Engineer: The target is TsaE from Flavobacteriaceae, the ATPase subunit of the tRNA threonylcarbamoyltransferase complex. Its sequence, possibly a single domain, is: MNIIYNIEDLDDIAKLLVSQAKSNLILFHGDMGVGKTTLIKAILKHLGCNADSKSPTFSIVEEYNCQAGSLVYHMDCYRLENEEEAYEMGLYEYFDEEHLTLIEWPSRISAMLPDSGLNVYLEFVDPDTRKISLK

The starting design is a 65-residue minibinder: MDEMKIYKEILGRVVEAVEKALDEEGVKDEKIRFRAIIIFLRMVDEAWEEFREELRKRREKGENN

Backbone model:
Amino acid sequence: MNIIYNIEDLDDIAKLLVSQAKSNLILFHGDMGVGKTTLIKAILKHLGCNADSKSPTFSIVEEYNCQAGSLVYHMDCYRLENEEEAYEMGLYEYFDEEHLTLIEWPSRISAMLPDSGLNVYLEFVDPDTRKISLK
Amino acid sequence: MDEMKIYKEILGRVVEAVEKALDEEGVKDEKIRFRAIIIFLRMVDEAWEEFREELRKRREKGENN
């Protein structure tokens, strides 16, 4: 599925991604600044999520308490040095299929990722427009 | 009741139904397909809010016993 969308479509794209995340794992691919984090924030907003007040600056994983008491995780793997570091941190524990986990830079941990994840590819089209491909 | 799980299941089934209907009619234009999906997903959200309100009213009356 390939879709061209603009900033005004962010909420609609967030809904679509939630509808397609059967394994509760969404893997975001794309260059720095393409809008991965912006789209993740739209998903969190759509699900009524609030950030933990203890600060995301101390971990690669941010935990959100969302509507109906559900939990959602945001994992940003950009700064991981290697997969051994990820294993030592126990990041594989977040792939339980019970809680939605949103991962930026998933190639940093490709060996530990399950095959069931929804792969999302973002590409620039113009300043206000992106192409999203789902695999 | 796991409301998030039910919600996600409904969204997924609606997308599948829309895509199936469009496929059967030979609609291949990606802009039209995307617009159709989004229109129905927005409709689901409106219905979902009404359903959540109904559940909230029942809990206040103790009908979940």

Where does it sit?

Analyst: All structures and binding outcomes here are computed predictions, not measurements. The site centers on the target helix running from Asp12 to Gln20, with neighboring strands and loops. Binder helix 1 lies against target Val18, Ser19 and Lys22 and extends to His46, Leu47 and Ala68. Binder helix 2 meets target Ile3, Asp12, Ile13, Lys15 and Gln67. Each variant is compared with the reference, the best design so far.

Engineer: What happens with Ile38 to Leu, in helix 2?

Analyst: That swap is expected to hurt. Ile38 rests against target Asp12, while the leucine variant cannot be placed reliably. The two side chains are equal in size, so the position of the branch may matter. The start remains the reference.

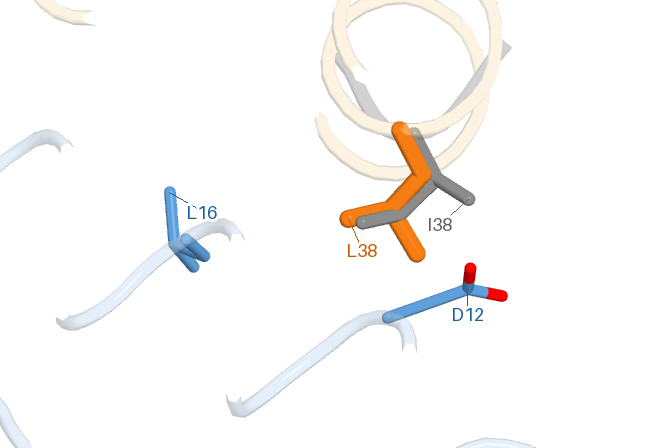
Ile38 to Leu, with the old side chain gray, the new one orange, and target Asp12 and Leu16 blue. Here and below, any dashes link polar atoms that lie close in one sampled model; the discussion ignores those that don't recur across predictions.

Engineer: And Asp2 to Asn with Leu11 to Met?

Analyst: The calculation favors this pair, which becomes the reference. Asp2, in a loop, has no stable partner, and Asn2 only grazes target Glu98. In helix 1, Leu11 touches target Val18 and Ser19, while Met11 keeps just Ser19. Removing a negative charge near a glutamate could help, as could a more flexible side chain, but neither swap is isolated.

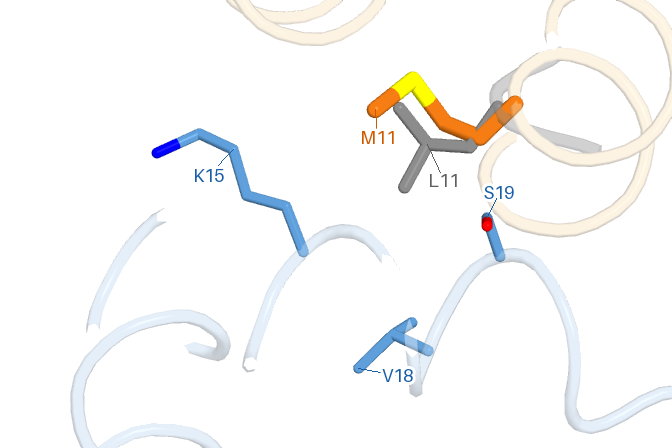
Leu11 to Met, beside target Lys15, Val18 and Ser19.

Engineer: How about Tyr7 to Leu with Arg52 to Phe?

Analyst: Together they are disfavored. In the reference, Tyr7 leans on target Val18 and hydrogen-bonds to His46, and Arg52 hydrogen-bonds to target Gln67. Neither new side chain can form such bonds, though the variant's placement is too uncertain to show what happens instead.

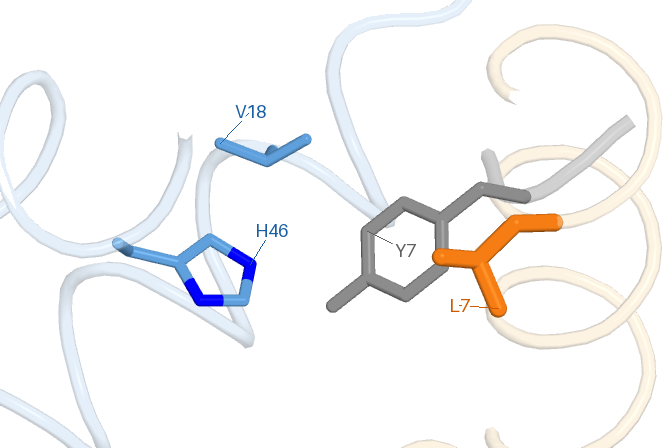
Tyr7 to Leu, with target Val18 and His46.

Engineer: What about Met11 to Tyr with Phe34 to Leu?

Analyst: This is expected to hurt badly. Met11 contacts target Ser19, and Phe34, in helix 2, covers the hydrophobic target residues Ile3 and Ile13. No dependable arrangement emerges for the variant. Tyrosine may crowd its spot, or leucine may cover the isoleucines poorly.

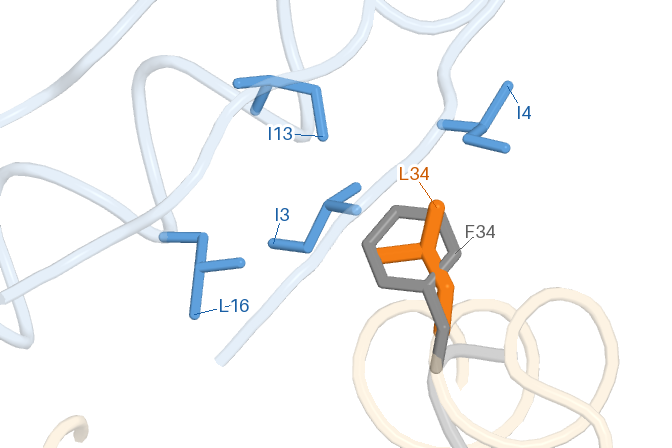
Phe34 to Leu, near target Ile3, Ile4, Ile13 and Leu16.

Engineer: What does Gly12 to Arg do in helix 1?

Analyst: The calculation disfavors it. Gly12 just brushes target Ser19 and Gln20. Arginine reaches target Lys22, bringing like charges together. Binder Glu16 loses its salt bridge to that lysine, and binder Asp45 no longer rests on target Lys15. Both repulsion and added bulk could contribute.

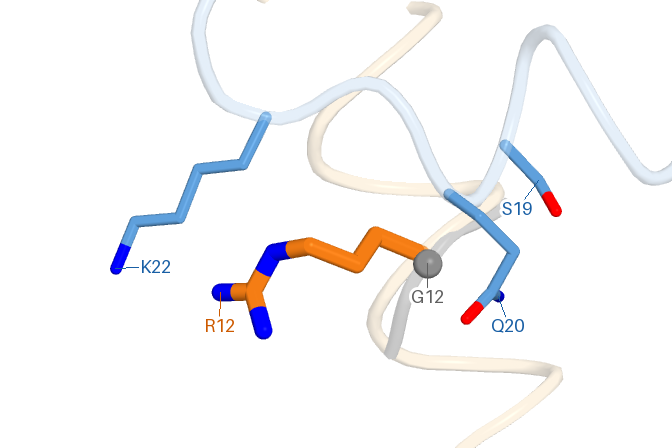
Gly12 to Arg, with target Ser19, Gln20 and Lys22.

Engineer: And Arg52 to Ser, in helix 2?

Analyst: Predicted binding is essentially unchanged, so the reference keeps arginine. Arg52 lies against target Gln67 and hydrogen-bonds to it, whereas the short serine finds no lasting contact. That bond appears dispensable.

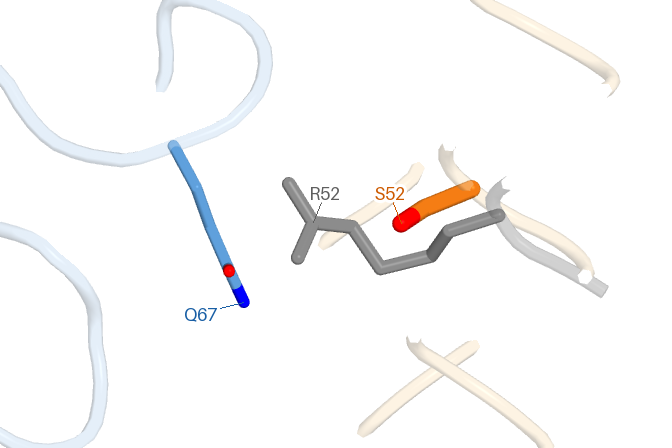
Arg52 to Ser, beside target Gln67.

Engineer: How do Lys8 to His and Val15 to Glu fare together?

Analyst: They are strongly disfavored. In helix 1, Lys8 lies along target Val18 and Ala21, hydrogen-bonding to the Ala21 backbone and Asn24. Val15 skims target Leu16, Ser19 and Gln20. The variant has no trustworthy placement. Histidine may lack the reach, or glutamate may bring charge too near a hydrophobic surface.

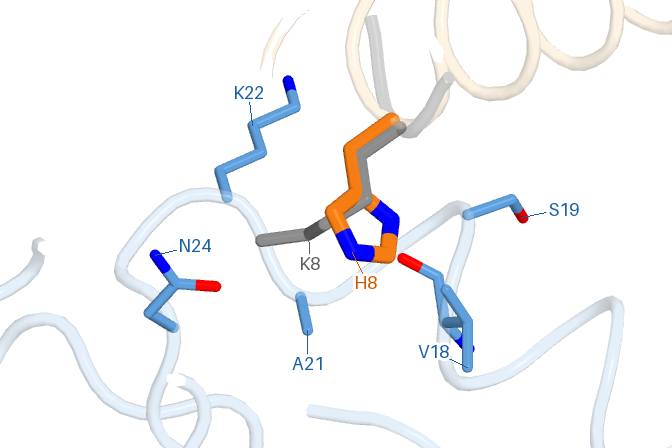
Lys8 to His, with the variant laid onto the earlier design's pose near target Val18, Ala21 and Asn24.

Engineer: What about Glu49 to Lys, in helix 2?

Analyst: It is expected to help, and Lys49 joins the reference. Neither side chain holds a contact with the target, so the contacts do not explain the gain. A longer-range effect of reversing the charge is possible.

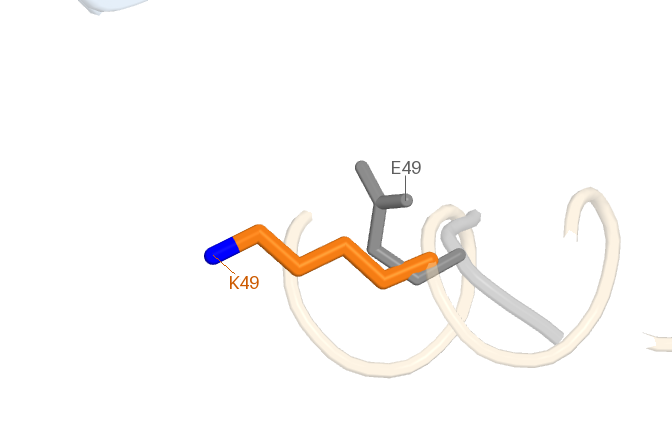
Glu49 to Lys, with no target residue close enough to draw.

Engineer: What does Tyr7 to Leu do by itself?

Analyst: It is expected to hurt a great deal. Leucine keeps neither tyrosine's contact with target Val18 nor its hydrogen bond to target His46. Binder Met11 picks up target Lys15, without making up the loss. The position seems to benefit from a long aromatic side chain with a polar tip.

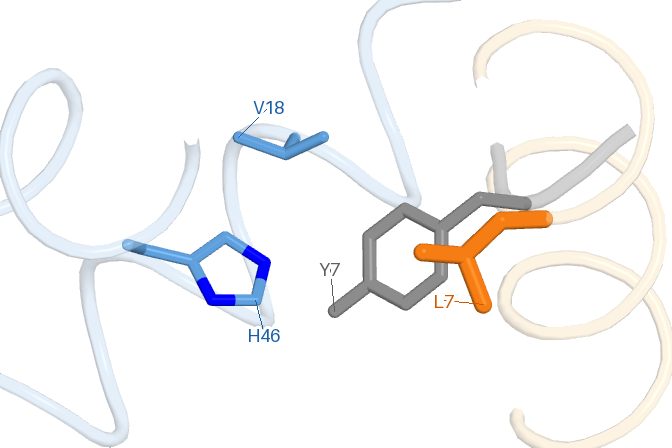
Tyr7 to Leu, beside target Val18 and His46.

Engineer: And Gly12 to Gln?

Analyst: This variant is disfavored. Glycine hardly reaches target Ser19, while glutamine presses against target Lys22. Since neutral glutamine and positive arginine both lose ground, charge alone is an unlikely explanation. There may be little room for a long side chain here.

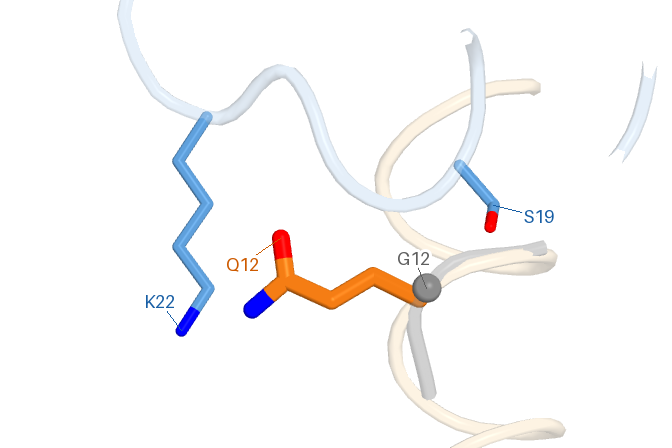
Gly12 to Gln, with target Ser19 and Lys22.

Engineer: What happens with Lys8 to Met?

Analyst: The calculation favors it, and it is carried forward. Methionine stays against target Val18 and Ala21 but gives up lysine's hydrogen bonds. Elsewhere, binder Met11 gains target Lys15, and binder Leu41 gains target Ser19. An unbranched, uncharged chain plausibly suits this nonpolar patch because it avoids the cost of partly burying a charge.

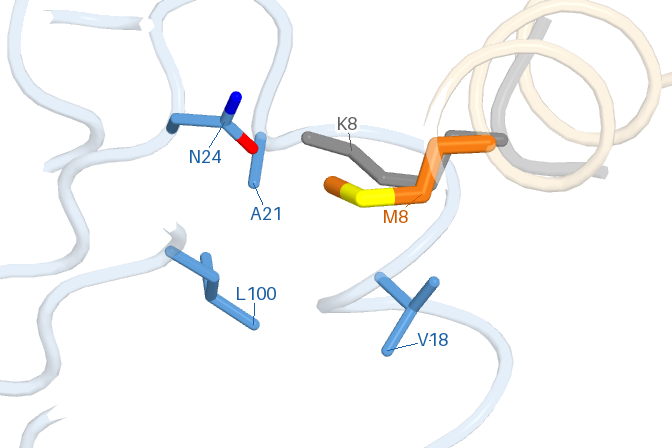
Lys8 to Met, among target Val18, Ala21, Asn24 and Leu100.

Engineer: How about Val14 to Thr with Arg52 to Ser?

Analyst: The pair is expected to help, and both swaps enter the reference. Position 14, in helix 1, has no consistent target contact either way. Ser52 gives up target Gln67, and binder Leu41 loses target Ser19, so the contacts offer no explanation. The serine swap was neutral earlier, which hints at Thr14, but that was in a different background.

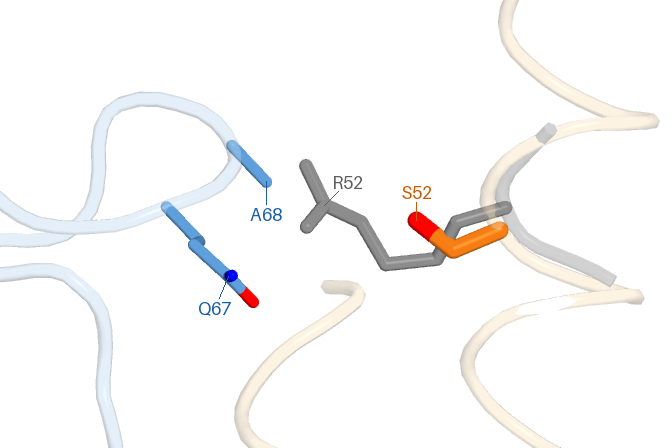
Arg52 to Ser, near target Gln67 and Ala68.

Engineer: What about Tyr7 to Ala with Leu41 to Lys?

Analyst: The calculation strongly disfavors them. Alanine removes the ring and hydroxyl that meet target Val18 and His46. Leu41, in helix 2, sits against target Lys15 and Leu16, where lysine could face both a like charge and a hydrophobic neighbor. The variant's position is unresolved, and either swap could be responsible.

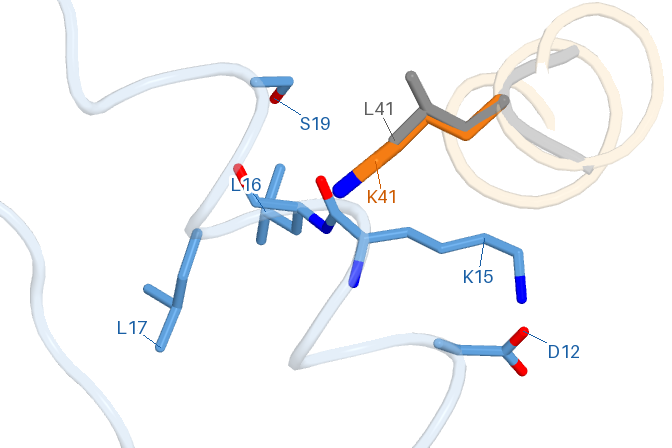
Leu41 to Lys, with the variant laid onto the earlier design's pose near target Lys15, Leu16 and Ser19.

Engineer: And Glu3 to Val with Arg42 to Phe?

Analyst: These are expected to hurt considerably. In helix 1, Val3 preserves glutamate's contact with target Ala68. In helix 2, Phe42 forfeits arginine's salt bridge to target Asp12 and merely grazes Lys15. Binder Leu41 shifts from target Leu16 toward Ser19, and binder Met11 loses target Lys15, although binder Asp45 gains a salt bridge to it. The missing bridge to Asp12 is a likely cause, but it is not isolated.

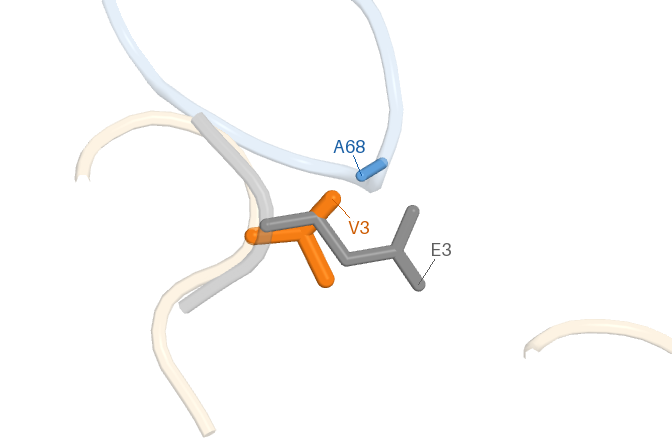
Glu3 to Val, beside target Ala68.

Engineer: How do Val15 to Met and Arg42 to Lys fare?

Analyst: They are heavily disfavored. Val15 lightly touches target Ser19 and Gln20, while methionine settles against both and against Leu16. Lys42 retains the salt bridge to target Asp12 and adds contact with Lys15. However, binder Leu41 trades target Lys15 and Leu16 for Ser19. The new contacts may displace more useful ones, or lysine may be a poor substitute for arginine's broad, flat charged group.

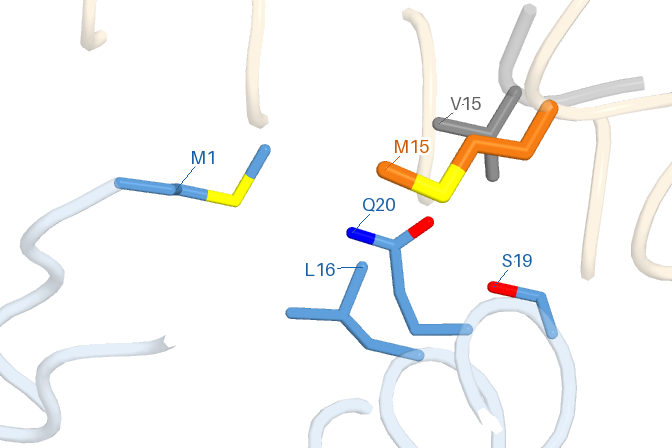
Val15 to Met, with target Met1, Leu16, Ser19 and Gln20.

Engineer: What about Leu41 to Met with Arg42 to Lys?

Analyst: This combination is expected to hurt severely. In the reference, Leu41 meets target Lys15 and Leu16, and Arg42 pairs with target Asp12. The variant cannot be positioned with confidence. Both swaps preserve chemical class, so exact shape probably matters at one or both positions.

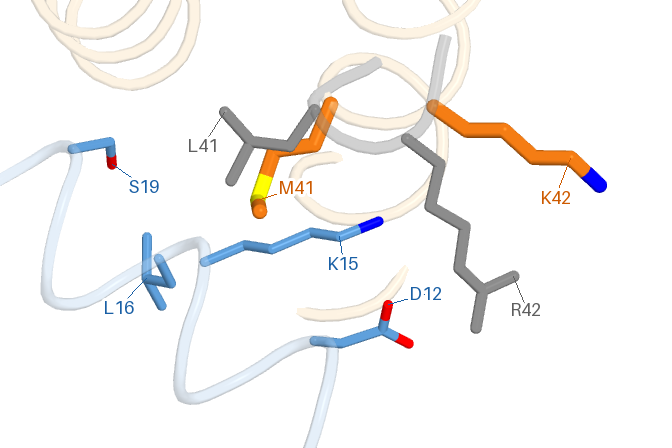
Leu41 to Met and Arg42 to Lys, near target Asp12, Lys15, Leu16 and Ser19.

Engineer: What does Phe34 to Trp do?

Analyst: It is expected to make little difference, and Phe34 stays. Tryptophan keeps target Ile3 and Ile13 and extends to Leu16. The patch seems to accept a larger aromatic ring without rewarding it.

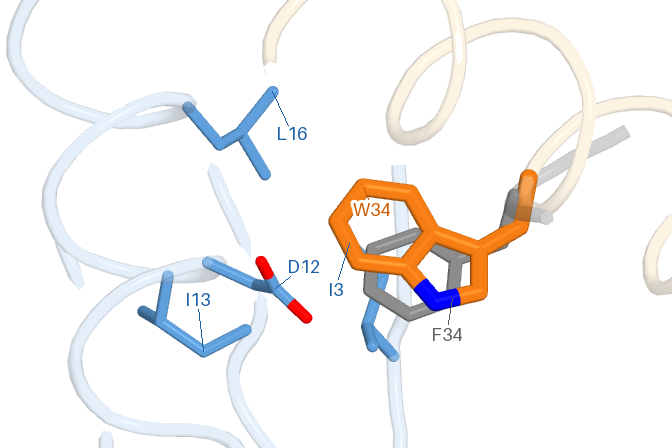
Phe34 to Trp, with target Ile3, Asp12, Ile13 and Leu16.

Engineer: And Val15 to Leu with Phe34 to Trp?

Analyst: The calculation disfavors that pair. Leu15 engages target Leu16, Ser19 and Gln20 more fully than valine, and Trp34 adds target Asp12 and Leu16 to the isoleucines. Binder Leu41 again leaves target Lys15 and Leu16 for Ser19. As tryptophan alone is neutral, bulk at position 15 is the likelier problem, echoing the Met15 variant.

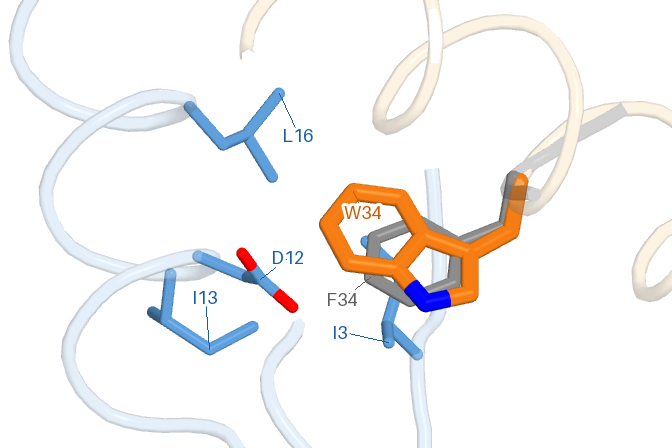
Phe34 to Trp, near target Ile3, Asp12, Ile13 and Leu16.

Engineer: What happens with Met8 to Lys?

Analyst: The reversal is expected to hurt. Lysine keeps target Val18 and restores hydrogen bonds to the Ala21 backbone and Asn24, but no longer nestles against Ala21. Binder Met11 and Leu41 both lose target Lys15. This agrees with the forward swap: nonpolar fit seems worth more here than those bonds.

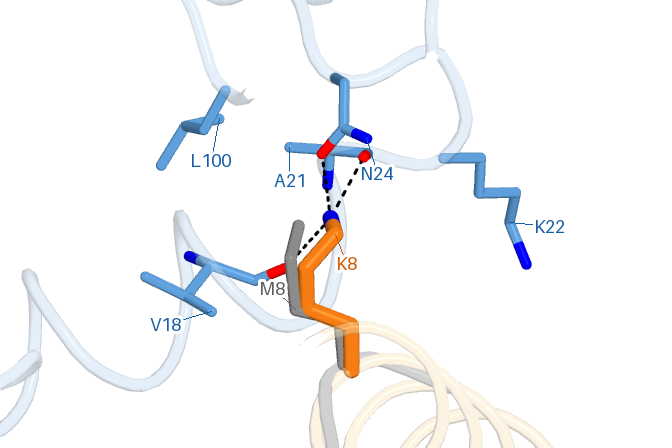
Met8 to Lys, among target Val18, Ala21, Lys22, Asn24 and Leu100.

Engineer: Which design comes out best overall?

Analyst: The one carrying Asp2 to Asn, Lys8 to Met, Leu11 to Met, Val14 to Thr, Glu49 to Lys and Arg52 to Ser. The calculation strongly favors it over the start, and its interface is predicted with confidence. Its sequence is: MNEMKIYMEIMGRTVEAVEKALDEEGVKDEKIRFRAIIIFLRMVDEAWKEFSEELRKRREKGENN

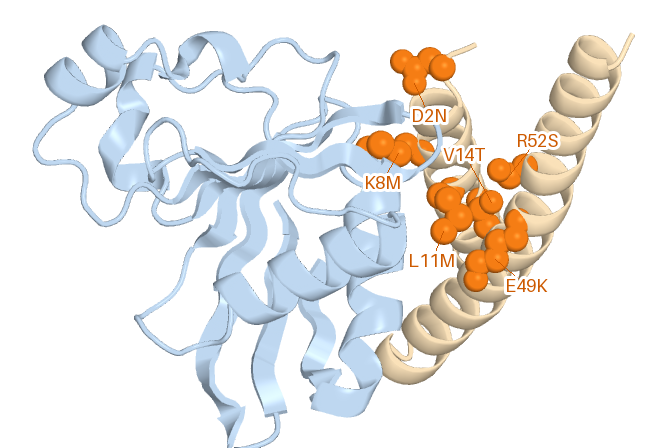
The whole final complex, with the target pale blue, the binder pale orange, and side chains that differ from the start as orange spheres.

Engineer: What does this target want from a binder?

Analyst: On helix 1, the predictions favor tyrosine at position 7, spanning target Val18 and His46, and methionine over lysine at position 8, against target Val18 and Ala21. Met11 lies on target Lys15 and Ser19, though its benefit is never separated from that of Asn2. Binder Met4 contacts target Leu47 and Ser70, and binder Lys5 and Glu16 form salt bridges with target Glu98 and Lys22, respectively, but no swap tests them.

On helix 2, they favor an aromatic ring at position 34 over target Ile3 and Ile13, and isoleucine over leucine at 38. They also support keeping Leu41 against target Lys15 and Leu16 and Arg42 paired with target Asp12, although that evidence comes from paired swaps. Lysine is preferred to glutamate at 49 without a direct contact, and position 52 needs no hydrogen bond.

The predictions argue against shrinking Tyr7, placing long side chains at position 12 and, less certainly, enlarging or charging Val15. Extra contacts tend not to improve predicted binding when they come with the loss of those already made along the target's central helix.